# Reading a minibinder interface through its mutations

The target was a DUF6385 domain-containing protein from Clostridia, possibly a single domain of it: MPNFSVFNLDADVLRTKIFGSENTAIRTDADGRLEIRNISDPVTVTATNLDIRDLSANQDNLLAFGFDGADVQPVRTDADGRLEIRNISDPVTVTGSIQITPTFTEINYIDVDTDDSFTGLDYVDTSTQNMYTFYVYNKGDNPVDIRLDISPDQVTYFTDVAARTLTSGTTDTFVAKTFLRYTRIAYKSTLPGNSTTIDVFFQTQAI

The starting design was a 75-residue, three-helix minibinder: SSLAAEARELTKRAGAHFDRLLADNPNPGDPPIQRVDQLQMQVNRAYLEMKQGPISPDREAEVRQLMAELRQLLQ

The two are predicted to dock like this:
């Protein structure tokens, strides 16, 4: 039973406080707006357009993921941030200019002494070389015979360039006429008992 | 080194032996003749290496094995 009186000083103006279940008046802010503290159910918000700020390289990180059929996998990059592409199932068409940089290598044999019988230098694997040449300098006092051998296996050989005599202080070059995987030169003293000294330069280029 | 001198001398012996084998059998594809050529080439390589400077103990052991095999073939 209420034990209070309601006084209305002006019949045209009635002011009433509304109380909730906790015996507390419904609150407003200083401007008279209703204060709502807690909405217990989800609120659905519908918008025709949602504008968000621009993505920024220094504020945002986007992680890209793919699905491999079983698990989500991150898109991979190398240590410099380049995208890693492992398998491209369709042919890739390349347009524009392609530069080919040749690889040069050399093997040198300095101060090689000759004997009365042919002696072979090591076979060189010439299977991946587009151009190669043996250059021989006879720096000794006596002539030398030089030949070029080719081999499929470093065991069985065929003399592709027949022996040529190189006189004292002169030079010559030797190139295989026939391709096999392995190539060597062999040398001997032209005159029995009259050794000489040669330098051999092998130079090669691959594309 | 004395190993270099031995390798040089063995290379000369192998060359002379190879020439004799060809004189008796003019087929250079014959396996014993091919093996003499291979070992001579390898021993000569070792000689050329030793002319340029010291070789490792492991390489020296390998060279001694090659020379022993070649000496056996030249008997």
């Amino acid at each position: 039973m209420p034990n209070f009186s309601v006084f209305n000083l002006d019949a045209d103006v009635l002011r009433t406080k509304i109380f909730g279940s906790e015996n507390t008046a419904i609150r407003t802010d200083a401007d008279g707006r209703l204060e709502i503290r807690n909405i217990s159910d989800p609120v659905t918000v519908t918008a025709t357009n949602l504008d968000i700020r621009d993505l920024s390289a220094n504020q945002d990180n986007l992680l890209a993921f793919g699905f491999d059929g079983a698990d989500v996998q991150p898109v991979r990059t190398d240590a410099d941030g380049r995208l890693e592409i492992r398998n491209i199932s369709d042919p890739v068409t390349v347009t524009g200019s392609i530069q080919i940089t040749p690889t040069f290598t050399e093997i040198n044999y300095i101060d090689v002494d000759t004997d009365d019988s042919f002696t072979g230098l090591d076979y060189v694997d010439t299977s991946t070389q587009n151009m190669y040449t043996f250059y021989v300098y006879n720096k000794g006092d006596n002539p030398v015979d030089i030949r070029l051998d080719i081999s499929p296996d470093q065991v069985t050989y065929f003399t592709d360039v027949a022996a040529r005599t190189l006189t004292s202080g002169t030079t010559d070059t030797f190139v295989a006429k026939t391709f096999l995987r392995y190539t060597r030169i062999a040398y001997k003293s032209t005159l029995p008992g009259n050794s000489t000294t040669i330098d051999v330069f092998f130079q090669t280029q691959a594309i | 080194s004395s190993l270099a001198a031995e390798a040089r001398e063995l290379t000369k012996r192998a060359g002379a032996h190879f020439d004799r084998l060809l004189a008796d059998n003019p087929n250079p594809g014959d396996p014993p003749i091919q093996r003499v050529d291979q070992l001579q080439m390898q021993v000569n390589r070792a000689y050329l290496e030793m002319k340029q400077g010291p070789i490792s103990p492991d390489r020296e052991a390998e060279v001694r094995q090659l020379m022993a095999e070649l000496r056996q073939l030249l008997q």

The site lay mostly on target loops. One stretch, Asp111 to Tyr123, mixed aspartates with polar and hydrophobic residues, and another ran from Gln154 to Tyr157. Nearby strands supplied Tyr109, Arg184 and Tyr187. The binder faced this surface with helices 1 and 2. Throughout, residues numbered above 100 belong to the target and the rest to the binder.

All structures and binding outcomes here were computed rather than measured.

## Trial 1: Q52K+G53H+E62L

As I read the prediction, Q52K+G53H+E62L was a large loss for binding. Binder Gln52 had hydrogen-bonded to the backbone of target Ile110, while Gly53 in the following loop and Glu62 in helix 3 had no consistent contacts. The variant could not be placed reliably on the target, so the cause remained unclear.

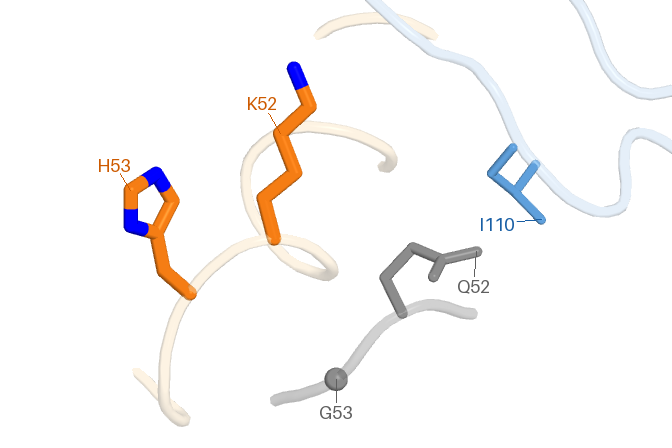
Q52K and G53H are overlaid on the earlier pose near target Ile110, with old side chains gray, new ones orange and target residues blue. Throughout, dashed lines are the polar contacts of just the one model drawn; the discussion ignores those that don't recur across predictions.

## Trial 2: M41V

Placed in the starting design, M41V shifted predicted binding unfavorably. From helix 2, Met41 had rested against target Leu121, Asp122 and Tyr123. Valine reached only Gly120, suggesting that it was too short to cover this patch.

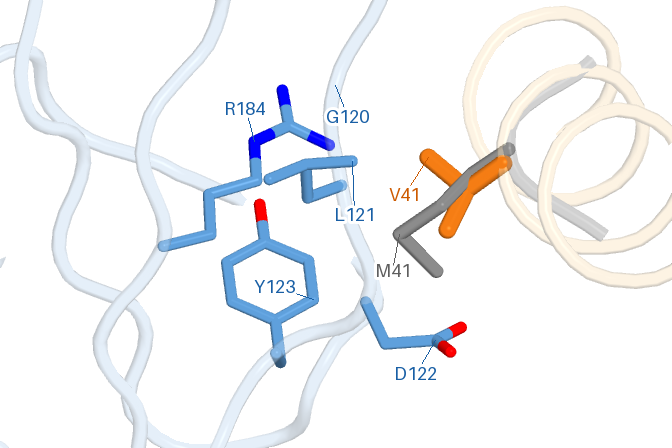
M41V is shown with target Gly120 to Tyr123 and Arg184.

## Trial 3: Y47V

For Y47V, the computed verdict was stabilizing for binding. This helix 2 position gave up its hydrogen bond to target Asp113, and valine found no lasting partner, but binder Lys51 gained packing against target Asp111. Those contacts did not clearly explain the gain. The variant became the best design so far.

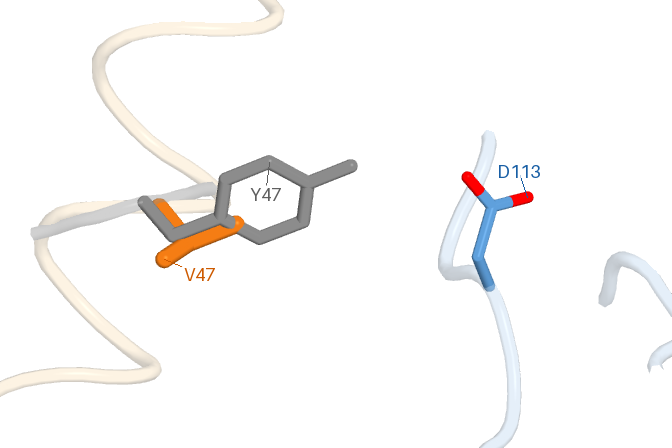
Y47V is shown beside target Asp113.

## Trial 4: M41Q

Our model estimated that M41Q diminished binding. Glutamine kept methionine's contacts with target Leu121, Asp122 and Tyr123, and even added a hydrogen bond to Arg184. Reach alone was apparently insufficient: a polar amide may pay more to shed water here than its hydrogen bond returns.

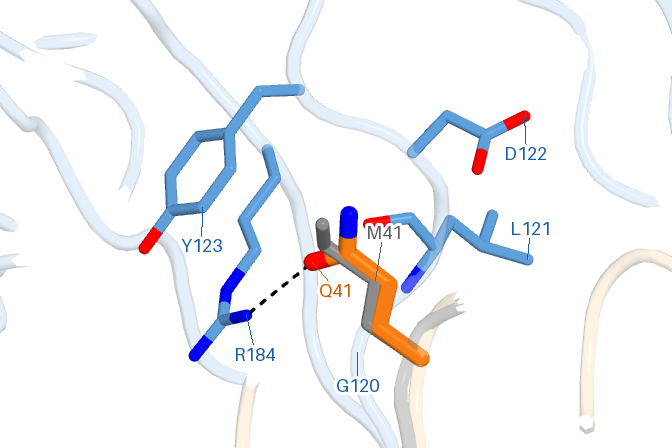
M41Q is shown with target Gly120 to Tyr123 and Arg184.

## Trial 5: G29N

I read G29N as a predicted gain for binding. Gly29, in the loop between helices 1 and 2, had made no regular contact. Asparagine lay against target Thr156 and hydrogen-bonded to the Tyr157 backbone, plausibly anchoring one loop to the other. It was carried forward with Y47V.

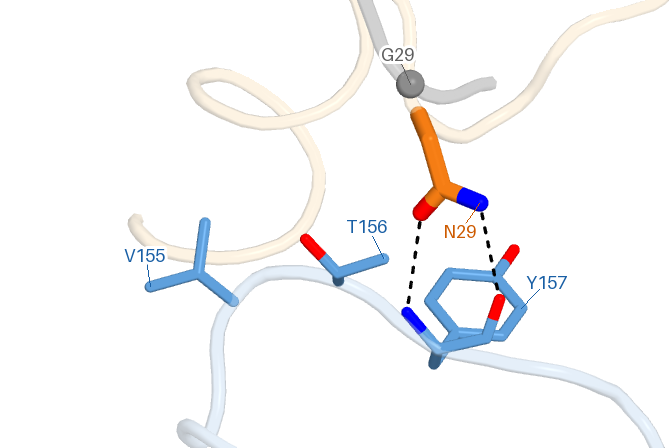
G29N is shown with target Val155, Thr156 and Tyr157.

## Trial 6: N29A

Introduced into the best design so far, N29A moved modelled binding in an unfavorable direction. Alanine lost the contacts with target Thr156 and Tyr157, supporting the idea that asparagine's reach and amide mattered. Elsewhere, binder Asp37 settled against Tyr157 and binder Gln38 left Val155. Asn29 stayed.

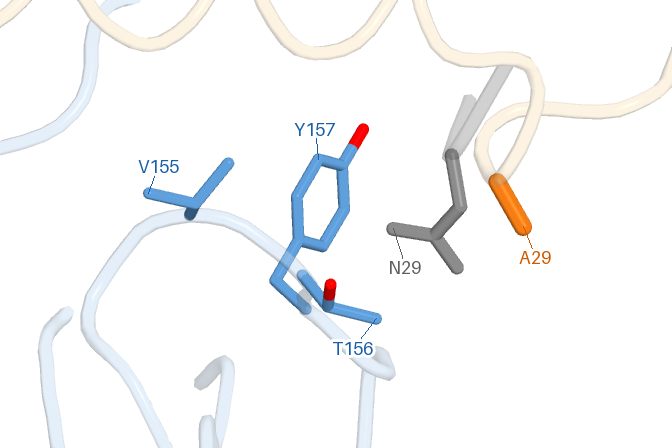
N29A is shown with target Val155, Thr156 and Tyr157.

## Trial 7: F18K+V43G+V47Y

The prediction classed F18K+V43G+V47Y as stabilizing for binding. In helix 1, Phe18 had only grazed target Tyr157, whereas lysine, with its long chain and terminal amine, hydrogen-bonded to the Phe118 backbone. Position 43 in helix 2 had no persistent contact before or after, and the restored Tyr47 regained its bond to Asp113.

Binder Ala16, Gln38 and Gln40 also gained hydrogen bonds to target Ser117, Gln154 and Phe118, respectively. Lys51 lost its packing against Asp111, and Gln52 its bond to Ile110. No single mutation could take the credit, and all three were carried forward.

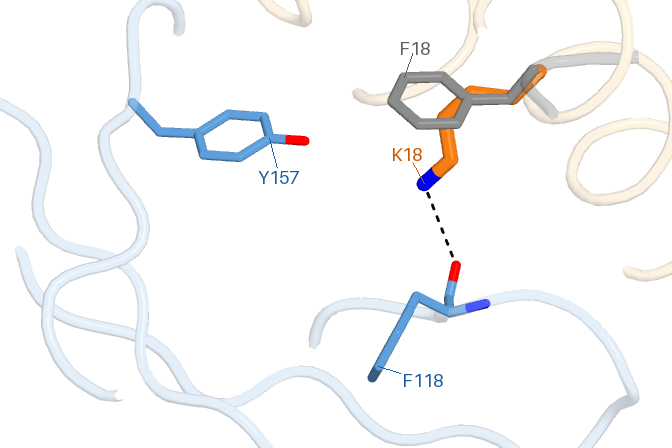
F18K is shown with target Phe118 and Tyr157.

## Trial 8: Q52D

Our model estimated that Q52D left binding about the same. Gln52, at the end of helix 2, no longer held the target, and aspartate did not either. That probably explained why the added charge was tolerated. Gln52 was kept.

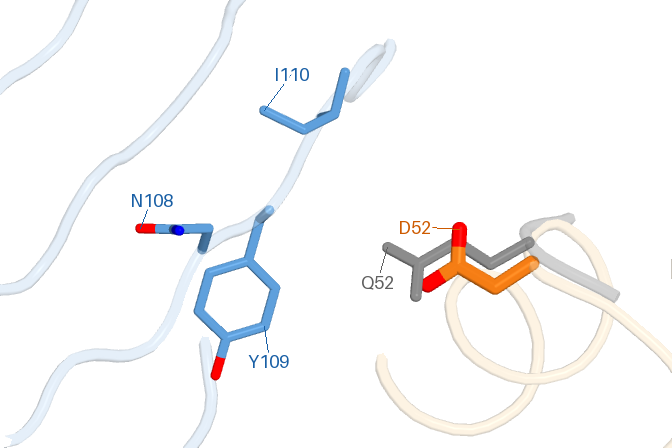
Q52D is shown near target Asn108, Tyr109 and Ile110.

## Trial 9: Q38R+Q40H+N44Q

To my eye, Q38R+Q40H+N44Q was a loss for predicted binding. Among these helix 2 positions, Arg38 lost glutamine's contacts with target Gln154 and Val155. His40 still held Thr119 but dropped the Phe118 backbone bond, while Gln44 preserved asparagine's contacts with Thr119 and Tyr187. New contacts from Met41 to Gly120 and Gln52 to Ile110 apparently did not compensate. Positions 38 and 40 were plausible causes, though neither was isolated.

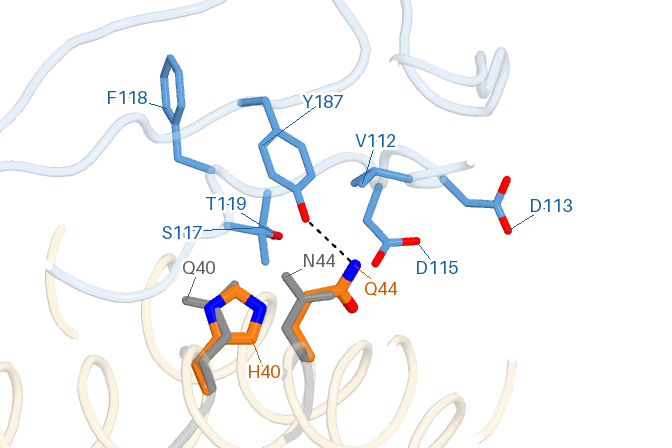
N44Q and Q40H are shown with target residues including Phe118, Thr119 and Tyr187.

## Trial 10: Q40A

In the best design so far, Q40A shifted computed binding unfavorably. Alanine gave up glutamine's hydrogen bonds to target Phe118 and Thr119, along with its packing against Thr119. Binder Lys18 also lost its Phe118 bond and sat near target Arg147 and Arg184, both positive like itself. Gln40 may therefore have helped position that lysine.

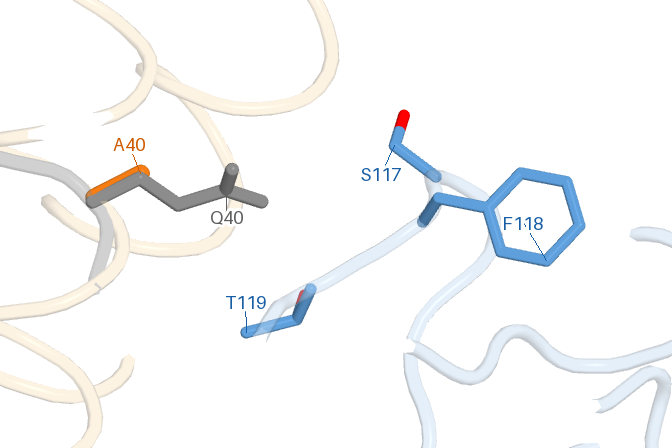
Q40A is shown with target Ser117, Phe118 and Thr119.

## Trial 11: N29I+Q34I+N44I

The modelled verdict on N29I+Q34I+N44I was strongly destabilizing for binding. The isoleucines still touched target Thr156, Val155 and Thr119, respectively, but the amides' hydrogen bonds to Tyr157, Thr156 and Tyr187 disappeared. Binder Tyr47 also lost its Asp113 bond, while Asp37 gained contact with Tyr157. Across this group, hydrophobic packing seemed a poor substitute for polar pairing.

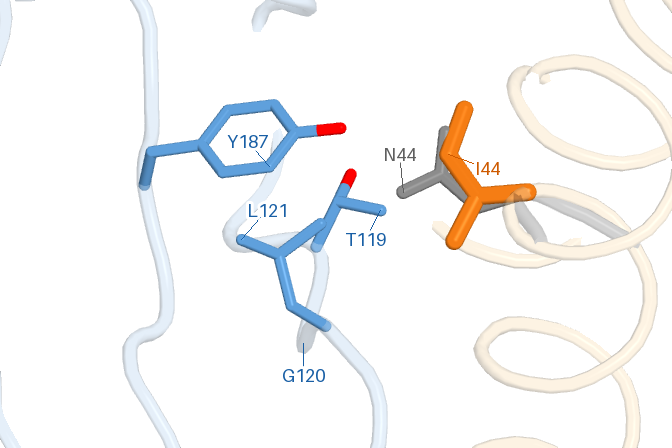
N44I is shown with target Thr119, Gly120, Leu121 and Tyr187.

## Trial 12: K12E+D19P+Y47F

Our model estimated that K12E+D19P+Y47F greatly diminished binding. Previously, Lys12 had lain against target Asp115, while Asp19 and Tyr47 had hydrogen-bonded to Ser117 and Asp113. With no trustworthy pose for the variant, chemistry offered only possibilities: glutamate could repel Asp115, proline could distort helix 1, and phenylalanine lacks tyrosine's bonding hydroxyl.

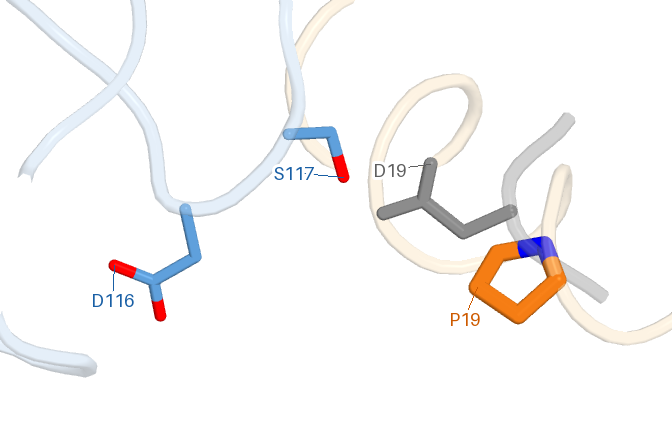
D19P is overlaid on the earlier pose beside target Asp116 and Ser117.

## Trial 13: K12A+Q40M+L48M

I saw K12A+Q40M+L48M as essentially a non-event for predicted binding. Ala12 still touched target Asp115. Met40 kept the Thr119 packing without glutamine's hydrogen bonds, and Met48 in helix 2 added Leu121 to leucine's Val112 contact.

Binder Arg8 gained a salt bridge to Asp113 and a hydrogen bond to Ser195, while Met41 traded Leu121 and Asp122 for Gly120. Gains may have offset losses. The mutations were not kept.

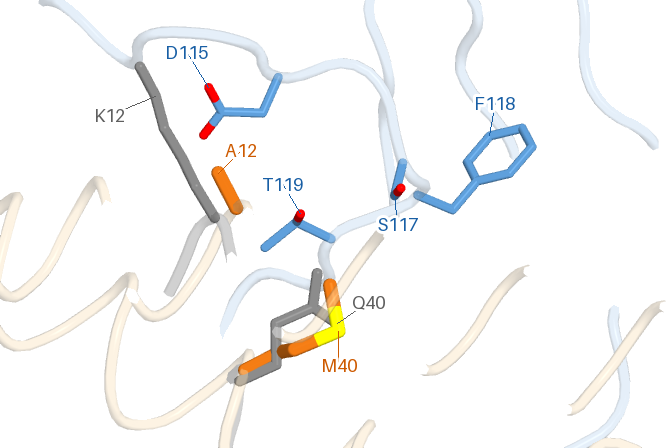
Q40M and K12A are shown with target Asp115, Ser117, Phe118 and Thr119.

## Trial 14: D19Q+P28I+M41I

Added to the best design so far, D19Q+P28I+M41I shifted predicted binding sharply for the worse. Gln19 only brushed target Asp116 and Ser117, losing aspartate's hydrogen bond. In the loop, Ile28 retained proline's contact with Tyr157. Ile41 touched Gly120 and Tyr123 but missed Leu121 and Asp122, and binder Gln38 lost Val155. The branched side chain at 41 recalled M41V, although its share of the loss was unknown.

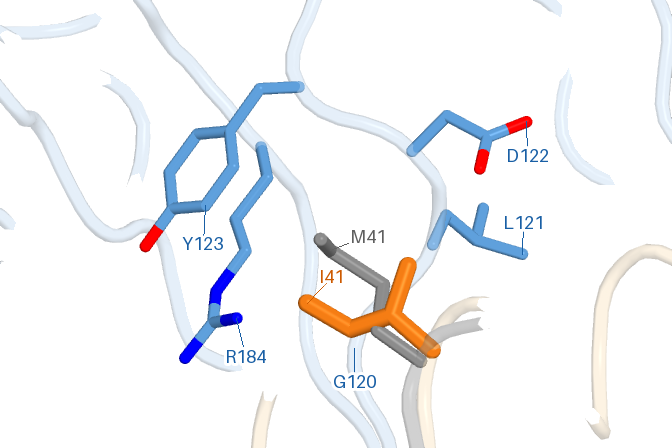
M41I is shown with target Gly120 to Tyr123 and Arg184.

## Trial 15: G15L

G15L was computed to be strongly destabilizing for binding. The backbone of Gly15, in helix 1, had hydrogen-bonded to target Ser117. Leucine instead pressed against Asp115 and Thr119. Although Gln40 gained a bond to the Gly120 backbone, binder Arg8, Lys12 and Ala16 lost contacts with Thr114, Asp115 and Ser117, respectively. The added bulk probably held the helix away from the target loop.

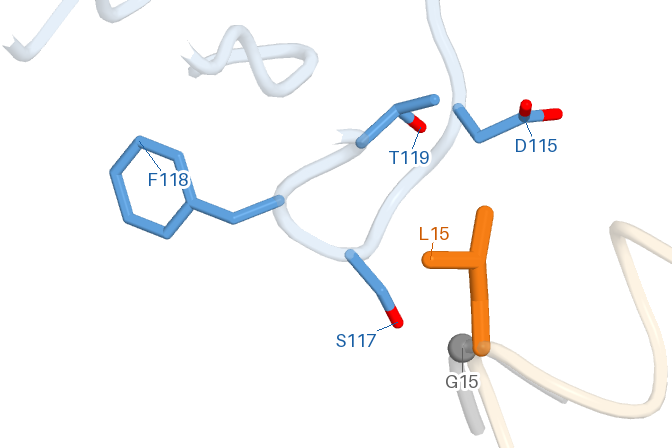
G15L is shown with target Asp115, Ser117, Phe118 and Thr119.

## What this target wants from a binder

The best design overall came from trial 7 and was predicted to bind far better than the start. It carried F18K+G29N+V43G: SSLAAEARELTKRAGAHKDRLLADNPNPNDPPIQRVDQLQMQGNRAYLEMKQGPISPDREAEVRQLMAELRQLLQ

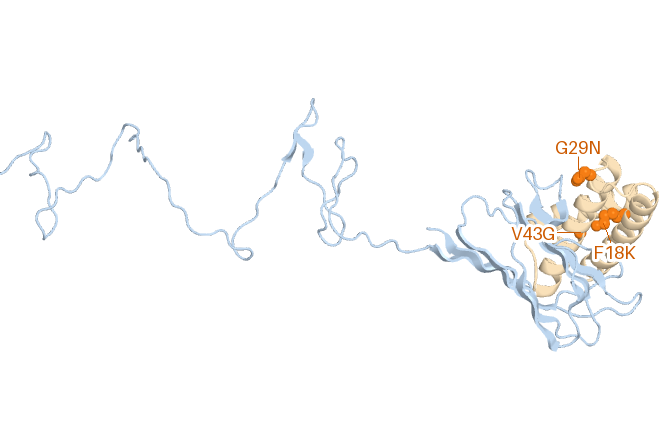
The final complex is shown with the target pale blue, the binder pale orange and side chains that differ from the start as orange spheres.

The predictions favored a close, largely polar fit. In binder helix 1, that meant tiny Gly15 near target Ser117, accompanied by Arg8 pairing with Asp115 and by hydrogen bonds from Lys18 and Asp19. In the binder loop, Asn29 supplied an amide for the Tyr157 backbone.

Along helix 2, the preferred design combined a long, flexible, nonpolar Met41 with hydrogen-bonding amides at 34, 38, 40 and 44, though only Gln40 among those amides was tested alone. Binder Asp37, Arg45 and Lys51, never varied, met opposite charges on target Arg184, Asp122 and Asp113. Position 52 tolerated aspartate, and Tyr47's hydrogen bond appeared dispensable in the starting design.

The predictions argued against bulk at 15, a short, branched or polar replacement at 41, alanine at 29 or 40, and exchanging several interface amides for hydrophobic side chains at once.